Designing a minibinder against a YCII-related protein

The target is a YCII-related domain-containing protein from Alphaproteobacteria, or possibly one domain of it. Its site consists of a helical face and neighbouring loops, one of them rich in glycine.

Target sequence: MSKFIYVYHGGSKPESEAEQQRVMAAWGAWMEGLGAKLVDGGAPVGLSKTVSASGTADDGGANPISGYSMVDAANHAEAAKMAEGCPIIEDGGSVEVAEVLSM

The 81-residue starting binder: SDEEYEYATRIMILQIEVRIENGKGMPDYLRERLKELLKRAKKAYASDDPEEMRRDYIKIWEEFRKTFREFFLARERRANQ

The binder's first and third helices face the site. All structures and outcomes here are computed, and none has been confirmed by experiment. Every change is made in the binder, and each mutant is compared with the parent, meaning the best design so far.

1. In the first helix, binder Ile11 and Gln15 both rest against target Met24. What follows from changing isoleucine 11 to methionine and glutamine 15 to leucine? Prediction: The mutant ranks far better and becomes the parent. Met11 reaches target Gln20 as well as Met24, Leu15 grazes target Met24 and Gly28, and binder Arg65 gains contacts with target Gly41 and Gly42. Longer reach and a less polar surface may suit this helix, but neither change can be credited alone.

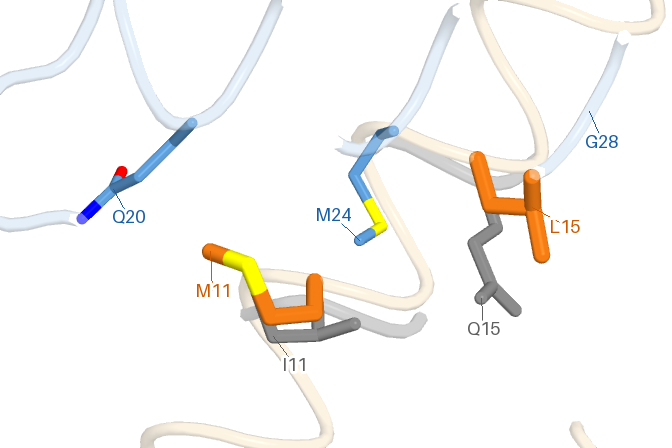
Isoleucine 11 to methionine and glutamine 15 to leucine, with old side chains gray, new ones orange, and target Gln20, Met24 and Gly28 blue. Only one of the repeated predictions is pictured each time, with dashes for its possible hydrogen bonds; the discussion ignores those that don't recur across predictions.

2. In the third helix, binder Arg65 forms a salt bridge with target Asp40 and contacts Gly41 and Gly42, while binder Phe71 has no steady partner. What about arginine 65 to lysine with phenylalanine 71 to tyrosine? Prediction: Predicted binding is improved, and both changes carry forward. Lys65 keeps the salt bridge and a hydrogen bond to the Gly42 backbone. Tyr71 adds a hydrogen bond to target Glu32, a possible contributor to the gain.

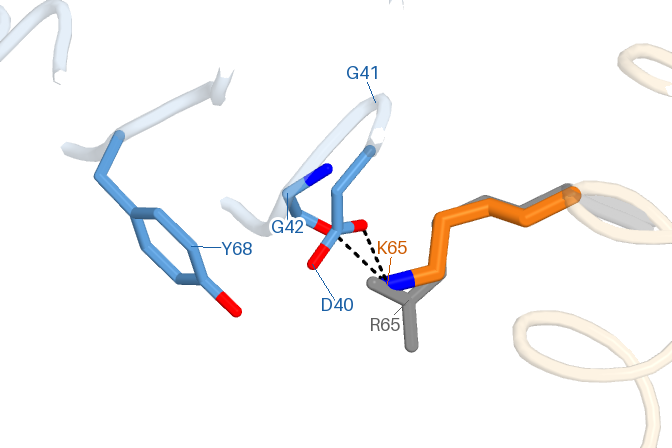
Arginine 65 to lysine, beside target Asp40, Gly41, Gly42 and Tyr68.

3. Binder Met11 lies against target Gln20 and Met24, and binder Leu15 skims the same helix. How does methionine 11 to histidine with leucine 15 to methionine fare? Prediction: It ranks far worse, so the parent stays. Both new side chains touch only target Met24. A polar ring may be a poor substitute for flexible methionine, though the two changes are not separated.

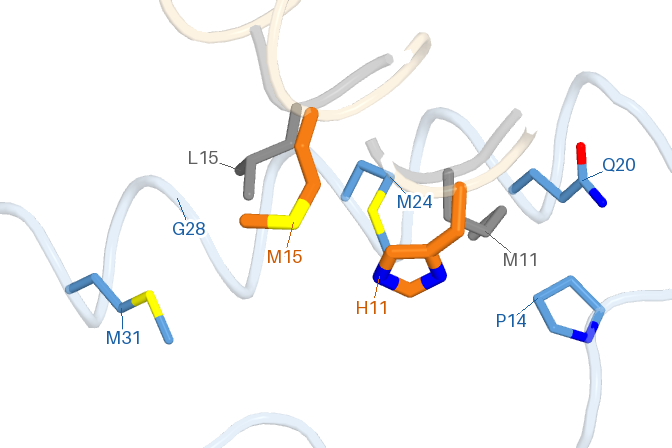
Methionine 11 to histidine and leucine 15 to methionine, near target Gln20, Met24, Gly28 and Met31.

4. Early in the first helix, binder Glu4 touches target Gly46 and hydrogen-bonds to the Leu47 backbone. Does glutamate 4 to aspartate matter? Prediction: The change is predicted to be neutral and is not kept. The shorter side chain hardly reaches either residue, suggesting that the hydrogen bond contributes little.

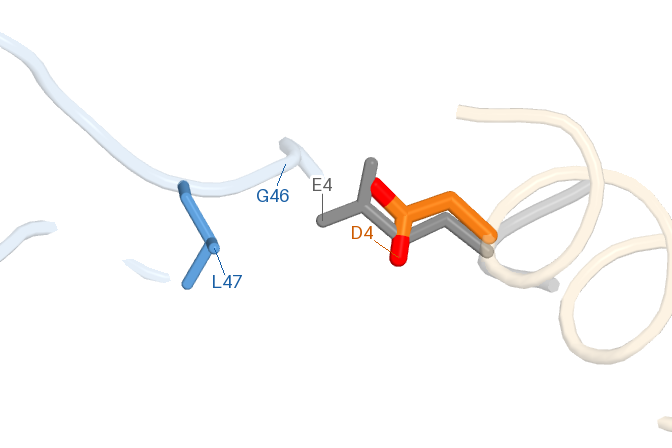
Glutamate 4 to aspartate, beside target Gly46 and Leu47.

5. Binder Arg69, in the third helix, hydrogen-bonds to the target backbone at Ala36 and Leu38. What does arginine 69 to glutamate do? Prediction: The mutant is inferior by the score and is dropped. Glu69 has no steady contact, probably because a carboxylate cannot donate hydrogen bonds to backbone carbonyls as arginine can.

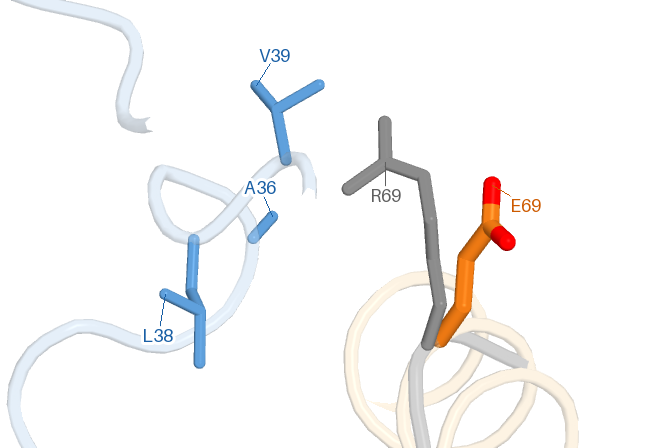
Arginine 69 to glutamate, beside target Ala36, Leu38 and Val39.

6. Binder Glu4 bonds to the backbone of target Leu47, and binder Arg69 to that of Ala36 and Leu38. What if glutamate 4 to phenylalanine accompanies arginine 69 to aspartate? Prediction: Binding is far less likely, by the model, and the parent stays. The binder cannot be placed reliably, so contacts offer no explanation, although the result fits the earlier cost of an acid at position 69.

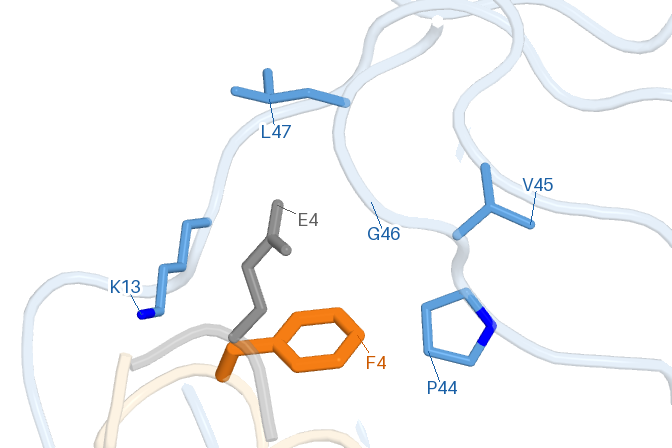
Glutamate 4 to phenylalanine, with target Lys13, Pro44, Val45, Gly46 and Leu47.

7. Late in the third helix, binder Arg75 holds target Glu32 by a salt bridge and a backbone hydrogen bond, while binder Glu76 touches target Ala36. What comes of arginine 75 to alanine with glutamate 76 to glutamine? Prediction: The pair ranks worse and is discarded. Ala75 loses contact, Gln76 only brushes Ala36, and binder Tyr71 loses its hydrogen bond. Dismantling the polar network around Glu32 is a plausible cause.

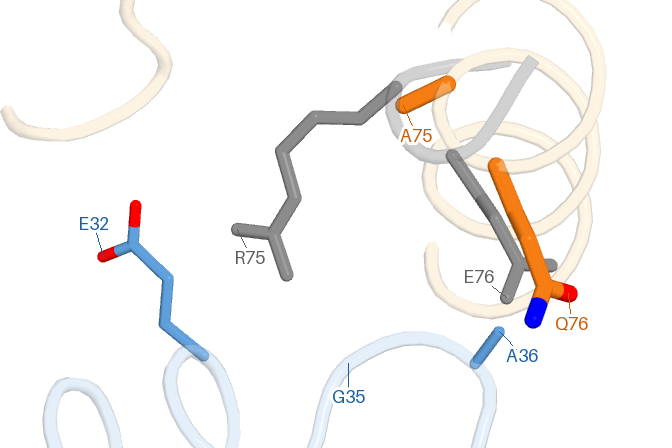
Arginine 75 to alanine and glutamate 76 to glutamine, near target Glu32, Gly35 and Ala36.

8. Binder Arg19, in the first helix, forms a salt bridge with target Glu32 and a hydrogen bond to the Gly28 backbone. How does arginine 19 to phenylalanine compare? Prediction: This mutant is far superior by the score and becomes the parent. Phe19 lies against target Met31 and Glu32, and binder Phe68, Arg69 and Phe72 gain contacts with target Gly41, Val39 and Met31, respectively. Covering nonpolar Met31 appears to be worth more than the lost polar bonds.

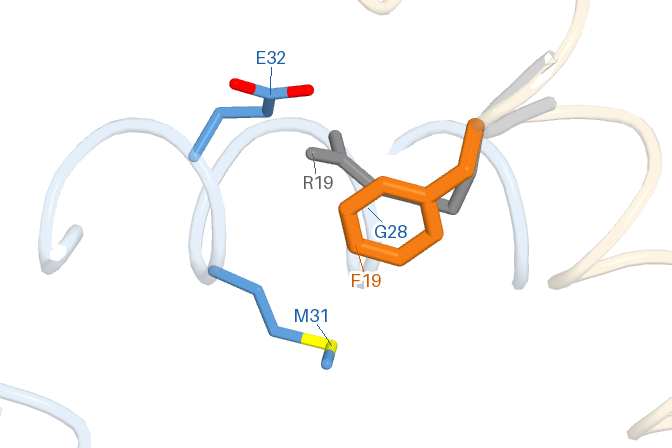
Arginine 19 to phenylalanine, beside target Gly28, Met31 and Glu32.

9. Binder Phe19 and Phe72 both cover target Met31 and Glu32, with Phe72 also touching Gly35. What about phenylalanine 19 to lysine with phenylalanine 72 to methionine? Prediction: Predicted binding is reduced, and neither change is kept. Lys19 forms a salt bridge with Glu32, but binder positions 15, 19 and 72 all lose Met31, which probably outweighs it.

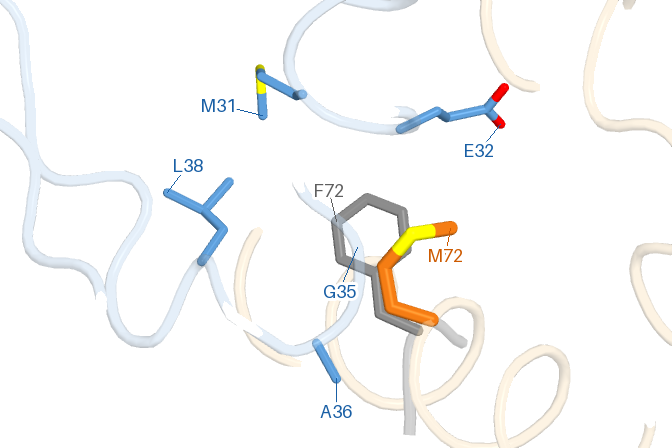
Phenylalanine 72 to methionine, near target Met31, Glu32, Gly35, Ala36 and Leu38.

10. Binder Leu14, in the first helix, meets target Gln20, Gln21 and Met24. What is the effect of leucine 14 to valine? Prediction: The mutant ranks about the same, so the parent stays. Val14 loses Gln20, perhaps offset by new contacts from binder Tyr7 to target Pro14 and from binder Val18 to target Met24.

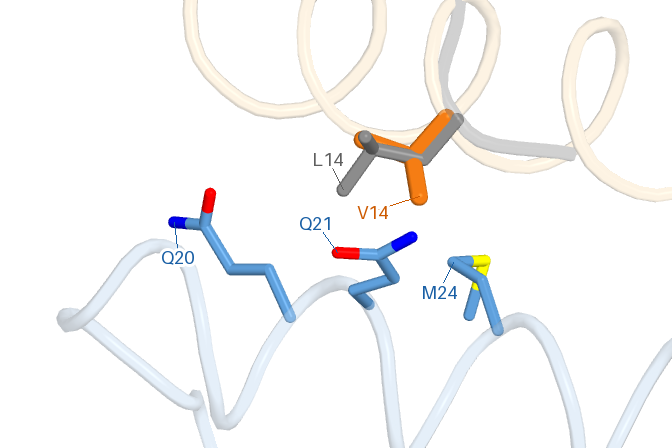
Leucine 14 to valine, beside target Gln20, Gln21 and Met24.

11. Binder Gly25 sits in a loop with no steady target contact, while binder Phe68, in the third helix, touches target Met31 and Gly41. How does glycine 25 to aspartate with phenylalanine 68 to leucine fare? Prediction: Predicted binding is essentially unchanged, and the pair is not kept. Asp25 finds no partner and Leu68 only grazes Met31, so a smaller nonpolar residue seems tolerable at 68.

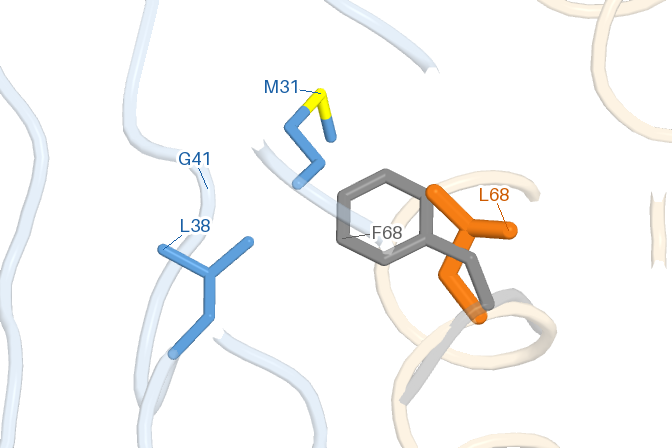
Phenylalanine 68 to leucine, near target Met31, Leu38 and Gly41.

12. Binder Glu4 contacts target Gly46 and Leu47, and binder Tyr57, in the third helix, brushes target Pro44. What follows from glutamate 4 to glutamine with tyrosine 57 to phenylalanine? Prediction: The pair is predicted to be neutral, leaving the parent in place. Both new residues touch those partners only lightly, suggesting that this edge of the interface matters little.

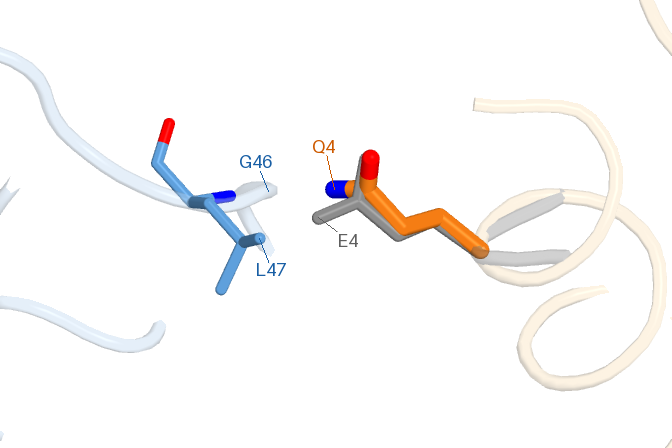
Glutamate 4 to glutamine, beside target Gly46 and Leu47.

13. Binder Phe19 and Phe68 share target Met31. What happens with phenylalanine 19 to tryptophan and phenylalanine 68 to histidine? Prediction: The pair is predicted to be strongly deleterious and is dropped. His68 still touches Met31, but Trp19 lies on target Gly28 and Glu32, and binder Leu15 also loses Met31. Extra bulk, added polarity or both may disrupt the nonpolar cluster.

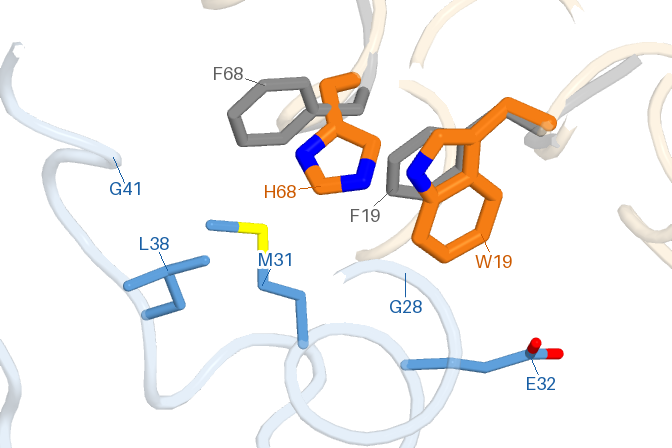
Phenylalanine 19 to tryptophan and phenylalanine 68 to histidine, near target Gly28, Met31, Glu32 and Gly41.

14. Binder Glu4 still meets target Gly46 and the Leu47 backbone. What does glutamate 4 to glutamine do alone? Prediction: It ranks about level with the parent and is not kept. Gln4 loses the hydrogen bond, while binder Leu15 gains contact with target Trp27. The charge at position 4 appears dispensable.

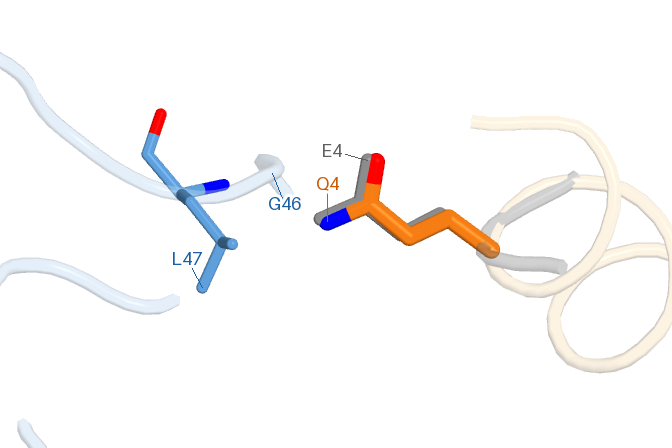
Glutamate 4 to glutamine as a single change, with target Gly46 and Leu47.

15. Binder Tyr57 makes only glancing contact with target Pro44. How does tyrosine 57 to isoleucine compare? Prediction: The mutant is about as likely to bind, by the model, and the parent stays. Ile57 has no steady contact, so the ring probably adds little.

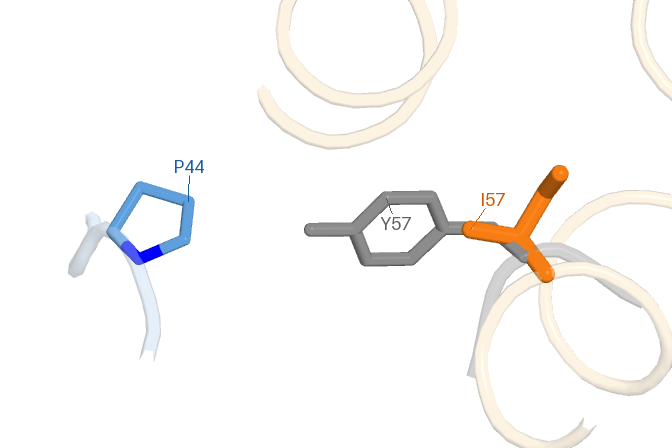
Tyrosine 57 to isoleucine, near target Pro44.

16. Binder Phe19 covers target Met31 and Glu32, while binder Arg69 bonds to the backbone of target Ala36 and Leu38 and touches Val39. What about phenylalanine 19 to tyrosine with arginine 69 to tryptophan? Prediction: Predicted binding is greatly reduced, and both changes are discarded. Tyr19 leaves Met31 and bonds to the target backbone at Gly28 and Glu32. Trp69 rests on the loop without arginine's hydrogen bonds. Either loss could be responsible.

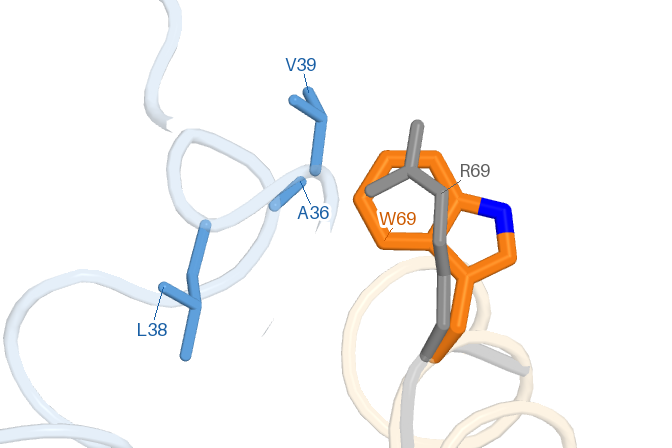
Arginine 69 to tryptophan, beside target Ala36, Leu38 and Val39.

17. Binder Glu17, in the first helix, has no steady target contact. Does glutamate 17 to glutamine matter? Prediction: The change is predicted to be neutral and is not kept. Gln17 likewise has no partner, and binder Phe19 loses contact with target Glu32 at no evident cost.

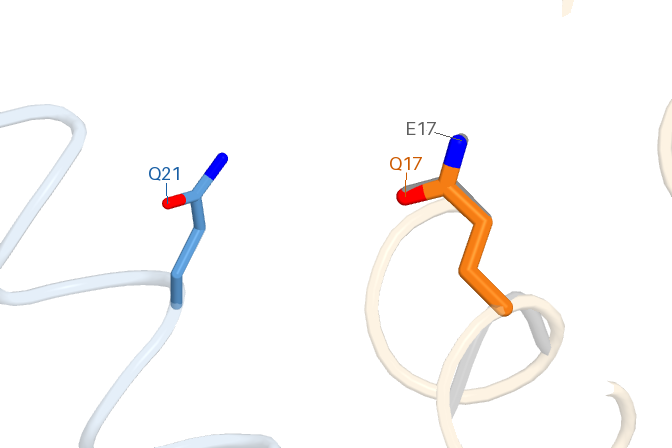
Glutamate 17 to glutamine, with target Gln21.

The best design is mutant 8, which ranks far better than the start and has a confidently predicted interface. It carries isoleucine 11 to methionine, glutamine 15 to leucine, arginine 19 to phenylalanine, arginine 65 to lysine and phenylalanine 71 to tyrosine.

Final sequence: SDEEYEYATRMMILLIEVFIENGKGMPDYLRERLKELLKRAKKAYASDDPEEMRRDYIKIWEEFKKTFREYFLARERRANQ

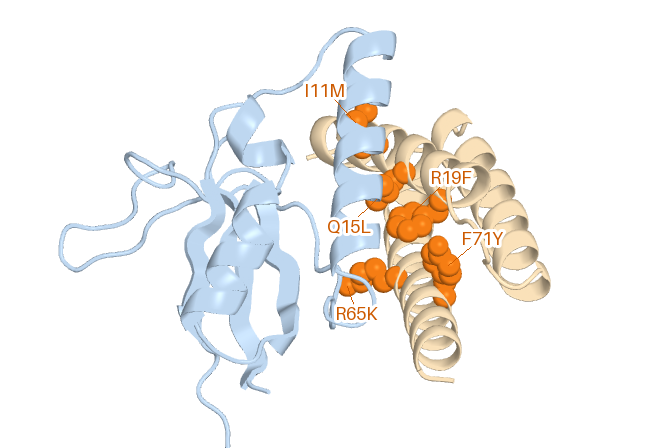
The final complex, with the target pale blue, the binder pale orange and the changed side chains as orange spheres.

On the target helix, the predictions favor nonpolar cover for two methionines: binder Met11 and Leu14 over target Met24, and binder Leu15, Phe19, Phe68 and Phe72 around target Met31. Phe19 has the clearest support, since its gain comes from a single change. Around this core they favor hydrogen-bond donors: binder Arg69 for the target backbone at Ala36 and Leu38, binder Lys65 for target Asp40 and Gly42, and binder Tyr71 and Arg75 for target Glu32. Binder Trp61 also contacts the glycine-rich loop but is never varied.

Binder positions 4, 14, 17 and 57 appear to tolerate modest changes. The predictions disfavor an acid at 69 and, on the evidence of paired changes only, histidine at 11 or 68, tryptophan at 69, alanine at 75, and replacements of Phe19 that give up target Met31.